Scientist: The target is a pentapeptide repeat-containing protein from Fischerella: MDADLIFANFTGADITKADLRGATLNETIWINALVNKCEFGEGIGLSNQQRQYLLLGGVIFSSSKLD

The starting antibody Fv, numbered sequentially along each chain, is: VH: QVQLQQPGAELVKPGASVKLSCKASGYTFTSYFMNWVKQRPGQGLEWIGNIYPGNGQANYNERFKSKATLTVDTSSSTAYMQLSSLTSDDSAVYYCARNDPDIVSYDYWGQGTLVTVSA VL: EIVMTQAAPSVPVTPGESVSISCRSSKSVVDDDDENLLYWFLQRPGQSPQLLIYRVSDRYSGVPDRFSGSGSGTAFTLRISRVEAEDVGVYYCLQILELPATFGAGTKLELK

Computed backbone of the complex, before any changes:
């Protein structure tokens, strides 16, 4: 299932260990979000800066789709 | 020129706490993750955790979650690690290391602080 | 947690020789862009670790071209051609695909 999260605002959200694989993440906001061990898969729509910030905060980017 | 300055040594008693500092200069402190790494004498490197100074958010190795607390003071460009309930197993050199987001690795390291826990 | 294994704790070498240092991971360190998030550090005696190689094979600024990295997935190699005295120290591999970031136990390069 590919979720549409375009424009979603995760400011201050705790999504630790959440599964966002396959989601579309264009124009999302991640200020102060807790994202450790969150599964993003390909991270569709994230900018390079967002991607690196999220990776270092513990997001897992993998090419594996949901099985 | 990027620099991470750490005090050379700390001598502490068992059961006490110590707060280690890492003063950053030469770059925008709030834009780079700061990592803390433990190295016991003659042994290898162990990642403790990181913190993003832009928002104060920290992530911990589970092994250190009850031992270490990471904080920052952005007004002084200083990262801190507090170690609690010290035992002889905590005697080690502790490094801070900056994460460059483009290469996604630790490009600059402090000189390390030797913590000695002795009665 | 991803375990990084450097099977050789030390490697003796004569200056001018070439050597290889191996690192294996307990699971793939490949991200969604087919990048292997595998790094090599050198710690010379009495010094802090320094970055040598990022993403398997890319030399960090100022690192001589006699250092090269290779491998993918779970098996990686650092090669040092024409070893010089200044290359003495402990070499660590590191993965950062998943937290906690994990280092190998290190491989000490020693002069014979």
């Amino acid at each position: 299932m590919d979720a549409d999260l375009i424009f979603a605002n995760f400011t201050g959200a705790d999504i630790t260990k959440a599964d966002l694989r396959g989601a579309t993440l264009n124009e999302t906001i991640w200020i102060n979000a807790l994202v450790n061990k969150c599964e993003f898969g390909e991270g569709i729509g994230l900018s390079n800066q967002q991607r690196q910030y999220l990776l270092l905060g513990g997001v897992i980017f993998s090419s594996s789709k949901l099985d | 020129q990027v620099q991470l300055q750490q005090p050379g040594a700390e001598l502490v008693k068992p059961g006490a706490s110590v707060k280690l500092s890492c003063k950053a200069s030469g770059y925008t402190f709030t834009s780079y993750f700061m990592n803390w790494v433990k190295q016991r004498p003659g042994q290898g490197l162990e990642w403790i955790g990181n913190i993003y100074p832009g928002n104060g958010q920290a992530n911990y190795n589970e092994r250190f979650k009850s031992k270490a607390t990471l904080t920052v003071d952005t007004s002084s460009s200083t990262a801190y690690m507090q170690l609690s309930s010290l035992t002889s197993d905590d005697s080690a050199v502790y490094y801070c290391a900056r994460n460059d987001p483009d290469i996604v690795s630790y490009d600059y390291w402090g000189q390390g602080t030797l913590v000695t826990v002795s009665a | 947690e991803i375990v990084m294994t450097q099977a050789a704790p030390s490697v003796p070498v004569t200056p001018g020789e070439s050597v290889s240092i191996s690192c294996r991971s307990s699971k793939s360190v490949v991200d969604d862009d087919d990048e292997n998030l595998l790094y090599w550090f050198l710690q010379r005696p009495g010094q802090s670790p320094q970055l040598l190689i990022y993403r398997v094979s890319d030399r960090y600024s100022g690192v001589p071209d006699r250092f090269s990295g290779s491998g993918s997935g779970t098996a990686f190699t650092l090669r040092i051609s024409r070893v010089e005295a200044e290359d003495v120290g402990v070499y660590y591999c590191l993965q950062i695909l998943e937290l906690p970031a994990t280092f190998g136990a290190g491989t000490k390069l020693e002069l014979k």

Colleague: Every structure and binding effect we discuss is computed, not measured.

Scientist: What happens with the heavy-chain swaps N to Y at position H:99 and P to N at position H:101?

Colleague: Predicted affinity decreases, so the starting design remains the baseline. Neither version of this CDR-H3 loop can be placed reliably on the target, so contacts offer no explanation.

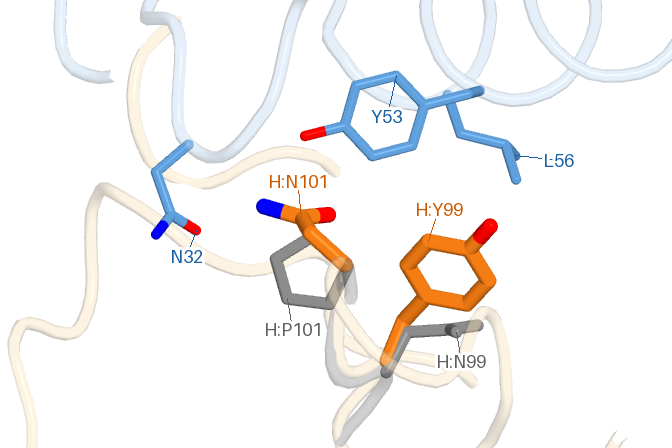
The swaps to H:Y99 and H:N101 near target N32, Y53 and L56, with the old binder overlaid on the new pose, old side chains gray, new ones orange and target residues blue. Each close-up shows one of several predicted models, with close polar atoms joined by dashes; some don't hold up in repeat predictions, and the text doesn't count them.

Scientist: And P to K at position H:101, with D to S at position L:32 in the light chain?

Colleague: This mutant is predicted to bind better and becomes the baseline. A credible pose emerges, with L:S32 in CDR-L1 hydrogen-bonding to target R51 and the G41 backbone, resting against E42 and F61, and pairing backbones with F61. H:K101 only grazes target Q49 and Q52, though either swap could contribute.

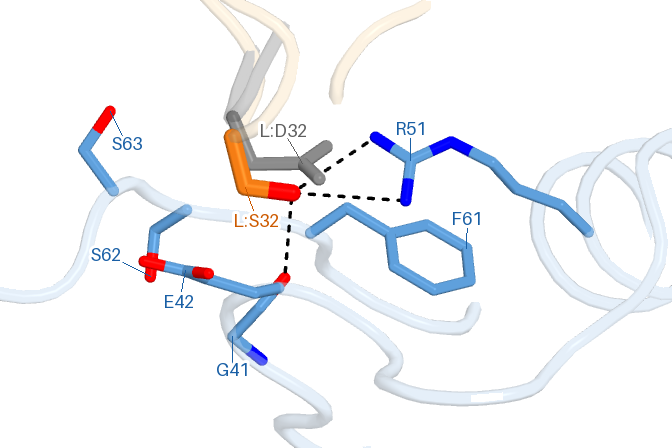
D to S at position L:32, among target G41, E42, R51 and F61.

Scientist: What about S to Y at position L:32?

Colleague: Computed binding is essentially unchanged, and serine stays. Tyrosine keeps the backbone pairing with target F61 and lies against R51, but the hydrogen bonds to G41 and R51 go, as does the L:D31 salt bridge to R51. Ring packing may offset those losses.

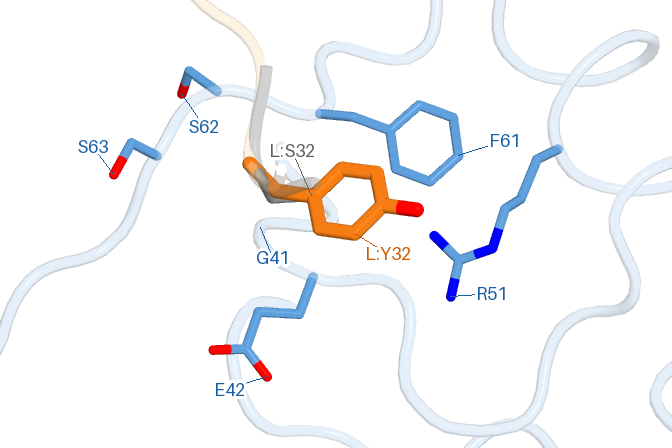
S to Y at position L:32, among target G41, E42, R51 and F61.

Scientist: N to R at position H:55, plus D to N at position L:34?

Colleague: The modelled interaction gets weaker, so neither is kept. In CDR-H2, H:55 trades its hydrogen bond with target Y53 for bonds to the G12 and N32 backbones, and the pose shifts, rearranging neighbouring contacts. L:34 loses its faint contact with target S63. Arginine may be too long for the earlier arrangement.

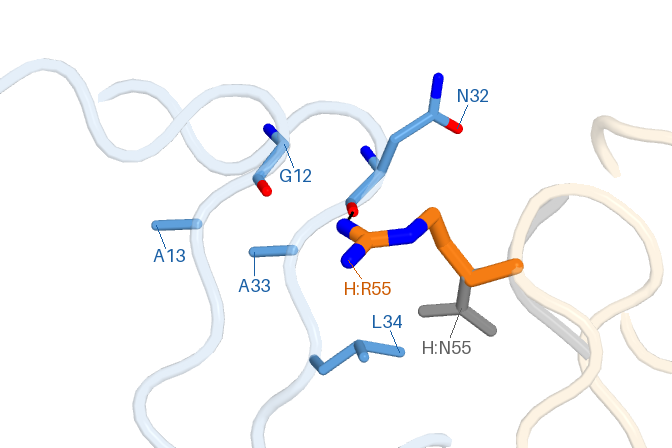
N to R at position H:55 near target G12, N32 and L34, with the old binder overlaid on the new pose.

Scientist: How about Y to H at position H:52, K to P at position H:101 and L to I at position L:37?

Colleague: Predicted affinity is lower, and the baseline stands. H:52 still meets target Y53 and H:101 stays peripheral, but L:37 loses its contact with target L55. Isoleucine's different branching may fit that hydrophobic spot poorly, although the swap isn't isolated.

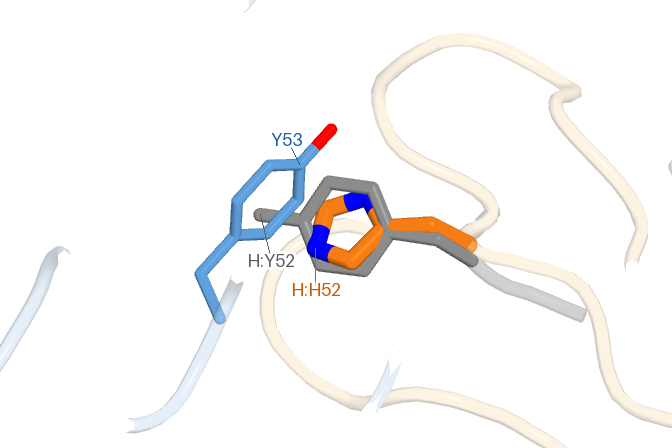
Y to H at position H:52, beside target Y53.

Scientist: N to G at position H:99, with I to M at position L:96?

Colleague: Computed binding goes down sharply, and both are dropped. In the baseline, H:N99 sits against target L56 and L:I96 brushes L55, whereas the mutant's placement is uncertain. Glycine might remove packing and loosen CDR-H3.

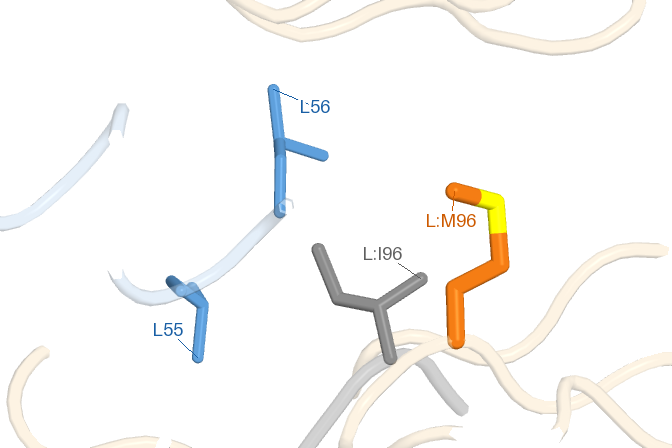
I to M at position L:96, near target L55 and L56.

Scientist: What does L to Y at position L:97 do?

Colleague: Predicted affinity increases, making this the baseline. Leucine at this CDR-L3 position only skims target L55 and V59, while tyrosine settles against I60. The larger ring probably covers hydrophobic surface better, even though H:N59 loses contact with target G57.

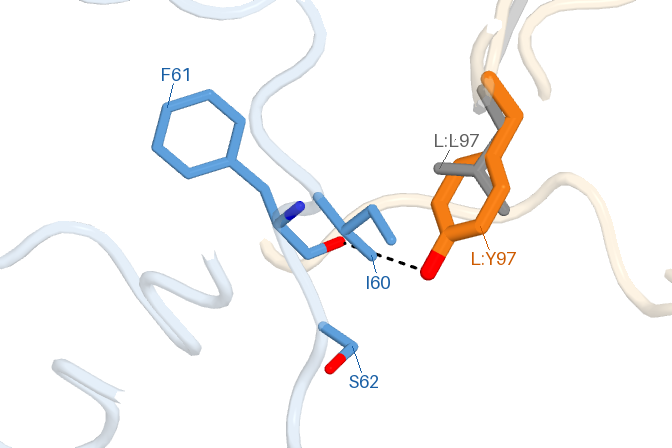
L to Y at position L:97, beside target I60, F61 and S62.

Scientist: Take N to D at position H:55, K to T at position H:101 and D to E at position L:33.

Colleague: The modelled interaction gets stronger, and all three carry forward. H:D55 keeps the hydrogen bond to target Y53, adds one to the N32 backbone and nestles against both residues. L:E33 retains the salt bridge to target R51 and adds packing there, plausibly through its extra length. H:101 remains marginal, and H:N59 regains target G57. No single swap can claim the gain.

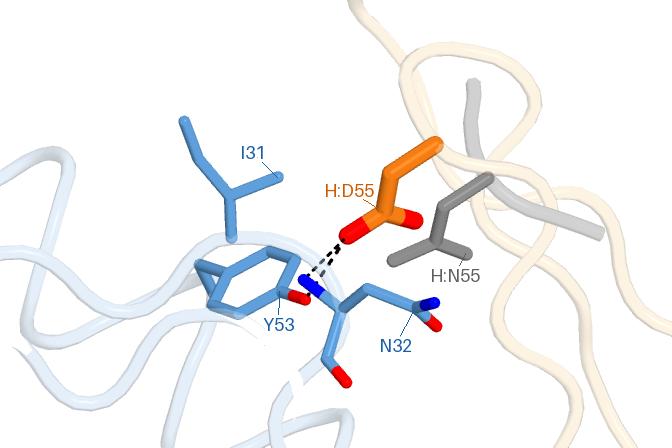
N to D at position H:55, beside target I31, N32 and Y53.

Scientist: And S to D at position L:32, with L to I at position L:99?

Colleague: That mutant is predicted to bind much worse and is set aside. L:99 keeps its contacts with target K37, G57 and G58. L:D32 forms a salt bridge with target R51 but loses the G41 hydrogen bond, and the L:D34 bridge to target K65 breaks. Another carboxylate may overload this already acidic loop.

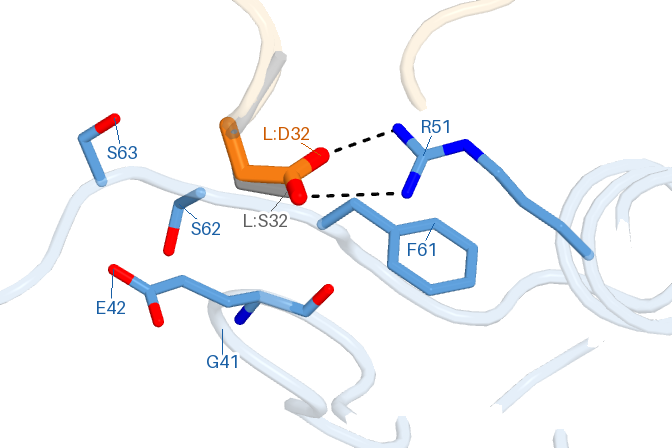
S to D at position L:32, among target G41, E42, R51 and F61.

Scientist: What if Y goes back to L at position L:97?

Colleague: Predicted affinity decreases steeply, so tyrosine stays. Its ring lies against target I60 and S62, and with leucine there is no longer a dependable pose. This single swap suggests that the ring helps anchor the current baseline.

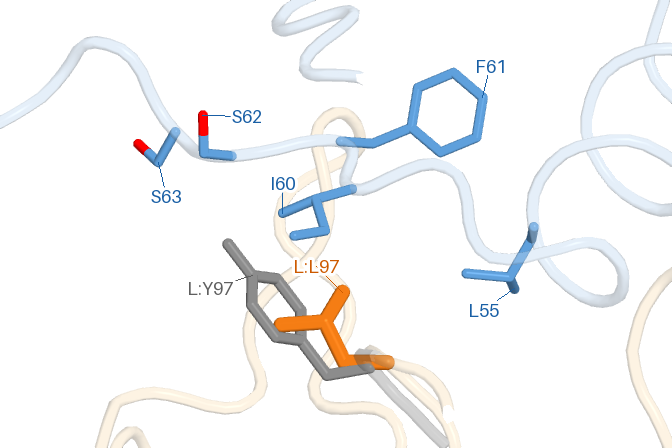
Y to L at position L:97 near target I60 and S62, with the mutant overlaid on the earlier pose.

Scientist: And Y to L at position L:97 together with D to L at position L:31?

Colleague: Computed binding again goes far down, and neither is adopted. L:31 exchanges its salt bridge to target R51 for contact with F61, while L:L97 makes only glancing contacts. L:S32 also loses its hydrogen bonds to target G41 and R51. Since the L:97 swap is costly alone, the share due to L:31 is unclear.

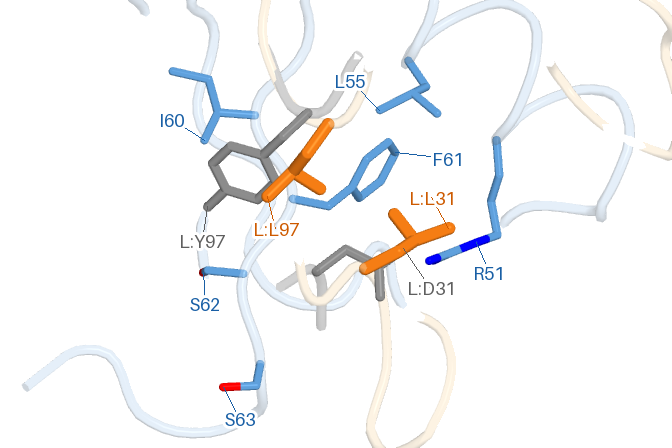
The swaps to L:L97 and L:L31, near target R51, I60 and F61.

Scientist: How do F to W at position H:33 and Q to N at position H:57 fare?

Colleague: Predicted affinity is higher, and both join the baseline. In CDR-H1, H:W33 preserves the packing against target Y53 and L56, extends to G57 and hydrogen-bonds to the Y53 backbone, which phenylalanine's ring cannot do. H:57 goes from loose contacts to resting on target N32 and bonding to Y53 and the A33 backbone. Both may help, despite L:S32 losing its packing against target F61.

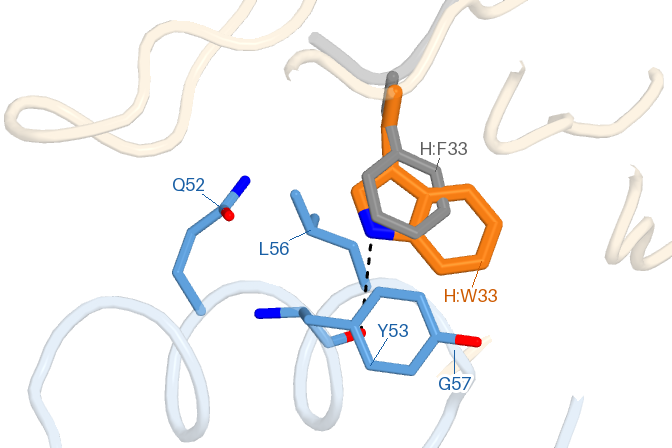
F to W at position H:33, beside target Y53, L56 and G57.

Scientist: V to L at position L:30, plus A to H at position L:101?

Colleague: Computed binding goes up, giving a new baseline. Neither old residue touches the target consistently, but L:L30 reaches S63 and L:H101 just brushes L56. Elsewhere, L:L99 gains target N36 and H:N59 loses G57. The larger side chains may fill gaps, though their effects can't be separated.

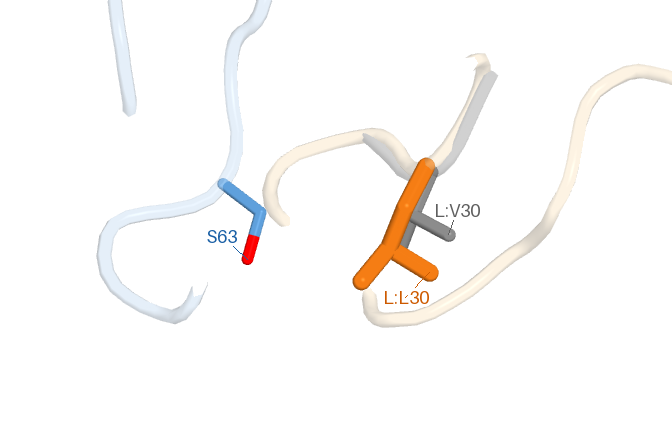
V to L at position L:30, beside target S63.

Scientist: What about N to L at position H:59, D to G at position L:31 and E to N at position L:33?

Colleague: The modelled interaction gets much weaker, so the baseline holds. H:L59 makes firmer contact with target G57, but L:31 and L:33 both lose their salt bridges to R51. Removing that arginine's acidic partners is a likely cause.

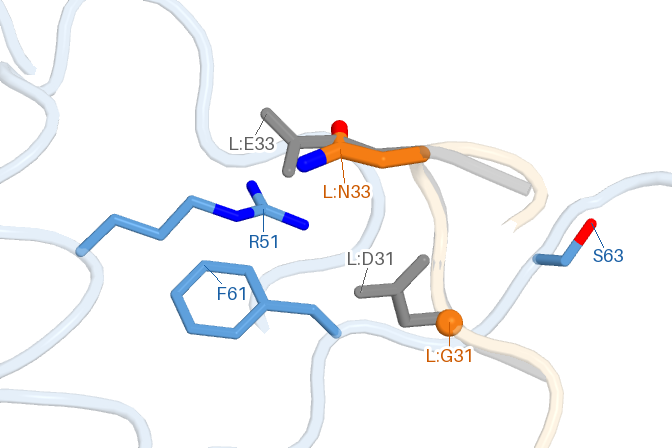
The swaps to L:G31 and L:N33, near target R51, F61 and S63.

Scientist: N to R at position H:59, N to D at position H:99 and S to L at position L:32?

Colleague: Predicted affinity is far lower, and none is retained. H:R59 gains hydrogen bonds to the target A33 and G57 backbones, and H:99 still meets L56. However, L:L32 loses all of serine's hydrogen bonds, including the backbone pairing with target F61, and H:V104 leaves Q52 and L56. A disturbed CDR-L1 or a charge beside hydrophobic L56 could be responsible.

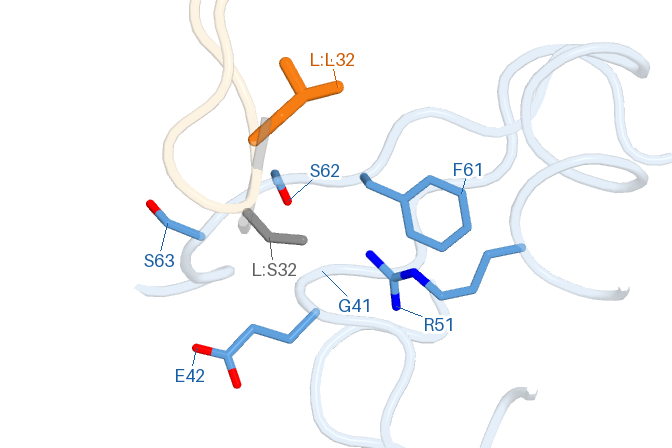
S to L at position L:32, among target G41, E42, R51 and F61.

Scientist: And W to F at position H:33, with E to P at position L:33?

Colleague: This mutant is predicted to bind worse, leaving the baseline unchanged. H:F33 gives up target G57 and the bond to the Y53 backbone, while L:P33 cannot form the R51 salt bridge. Other CDR-L1 contacts rearrange, and H:V104 loses its packing. Either swap could account for the decline.

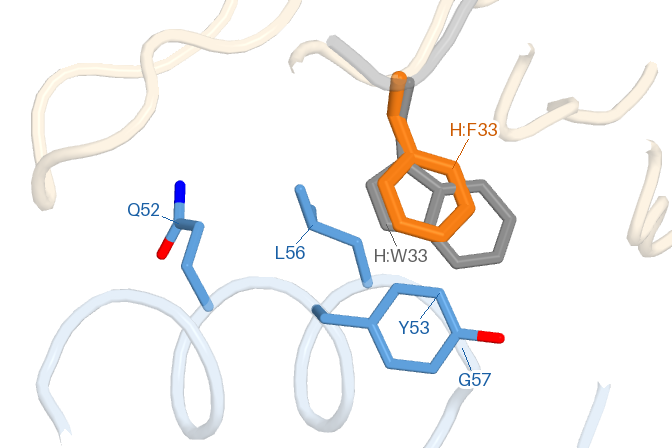
W to F at position H:33, beside target Q52, Y53, L56 and G57.

Scientist: Which design comes out best overall?

Colleague: The one carrying H:W33, H:D55, H:N57, H:T101, L:L30, L:S32, L:E33, L:Y97 and L:H101. It is predicted to bind far better than the start, with a confidently modelled interface: VH: QVQLQQPGAELVKPGASVKLSCKASGYTFTSYWMNWVKQRPGQGLEWIGNIYPGDGNANYNERFKSKATLTVDTSSSTAYMQLSSLTSDDSAVYYCARNDTDIVSYDYWGQGTLVTVSA VL: EIVMTQAAPSVPVTPGESVSISCRSSKSVLDSEDENLLYWFLQRPGQSPQLLIYRVSDRYSGVPDRFSGSGSGTAFTLRISRVEAEDVGVYYCLQIYELPHTFGAGTKLELK

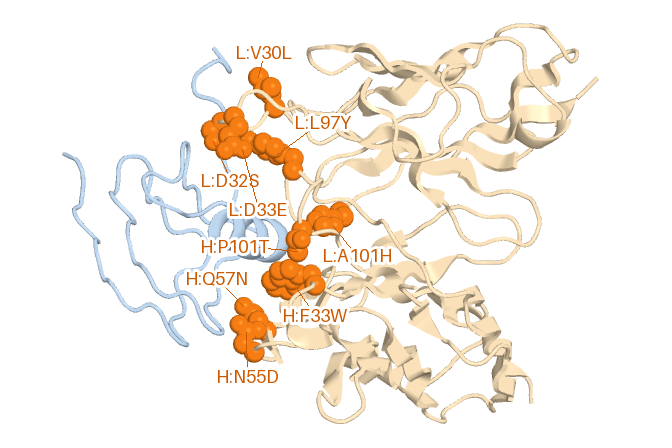
The whole final complex, with the target pale blue, the binder pale orange and side chains that differ from the start as orange spheres.

Scientist: So what does this target want from a binder?

Colleague: The predictions favor an aromatic ring at L:97 against target I60, the preference best supported by single swaps. They also favor acidic partners for the target's basic residues: L:D31 and L:E33 for R51, L:D34 for K65 and L:E98 for K37. At L:32, serine or tyrosine serves, each keeping the backbone pairing with target F61.

Around target Y53, L55 and L56, they favor aromatic and aliphatic packing from H:W33, H:Y52, H:V104 and L:L37, with short polar side chains at H:55 and H:57 bonding to Y53 and the nearby backbone.

They argue against leucine at L:97 and, less certainly because the swaps come in groups, against removing the acids at L:31 and L:33, aspartate or leucine at L:32, arginine at H:55, and replacing H:N99. A new salt bridge or hydrogen bond need not raise predicted affinity when neighbouring contacts are lost along the way.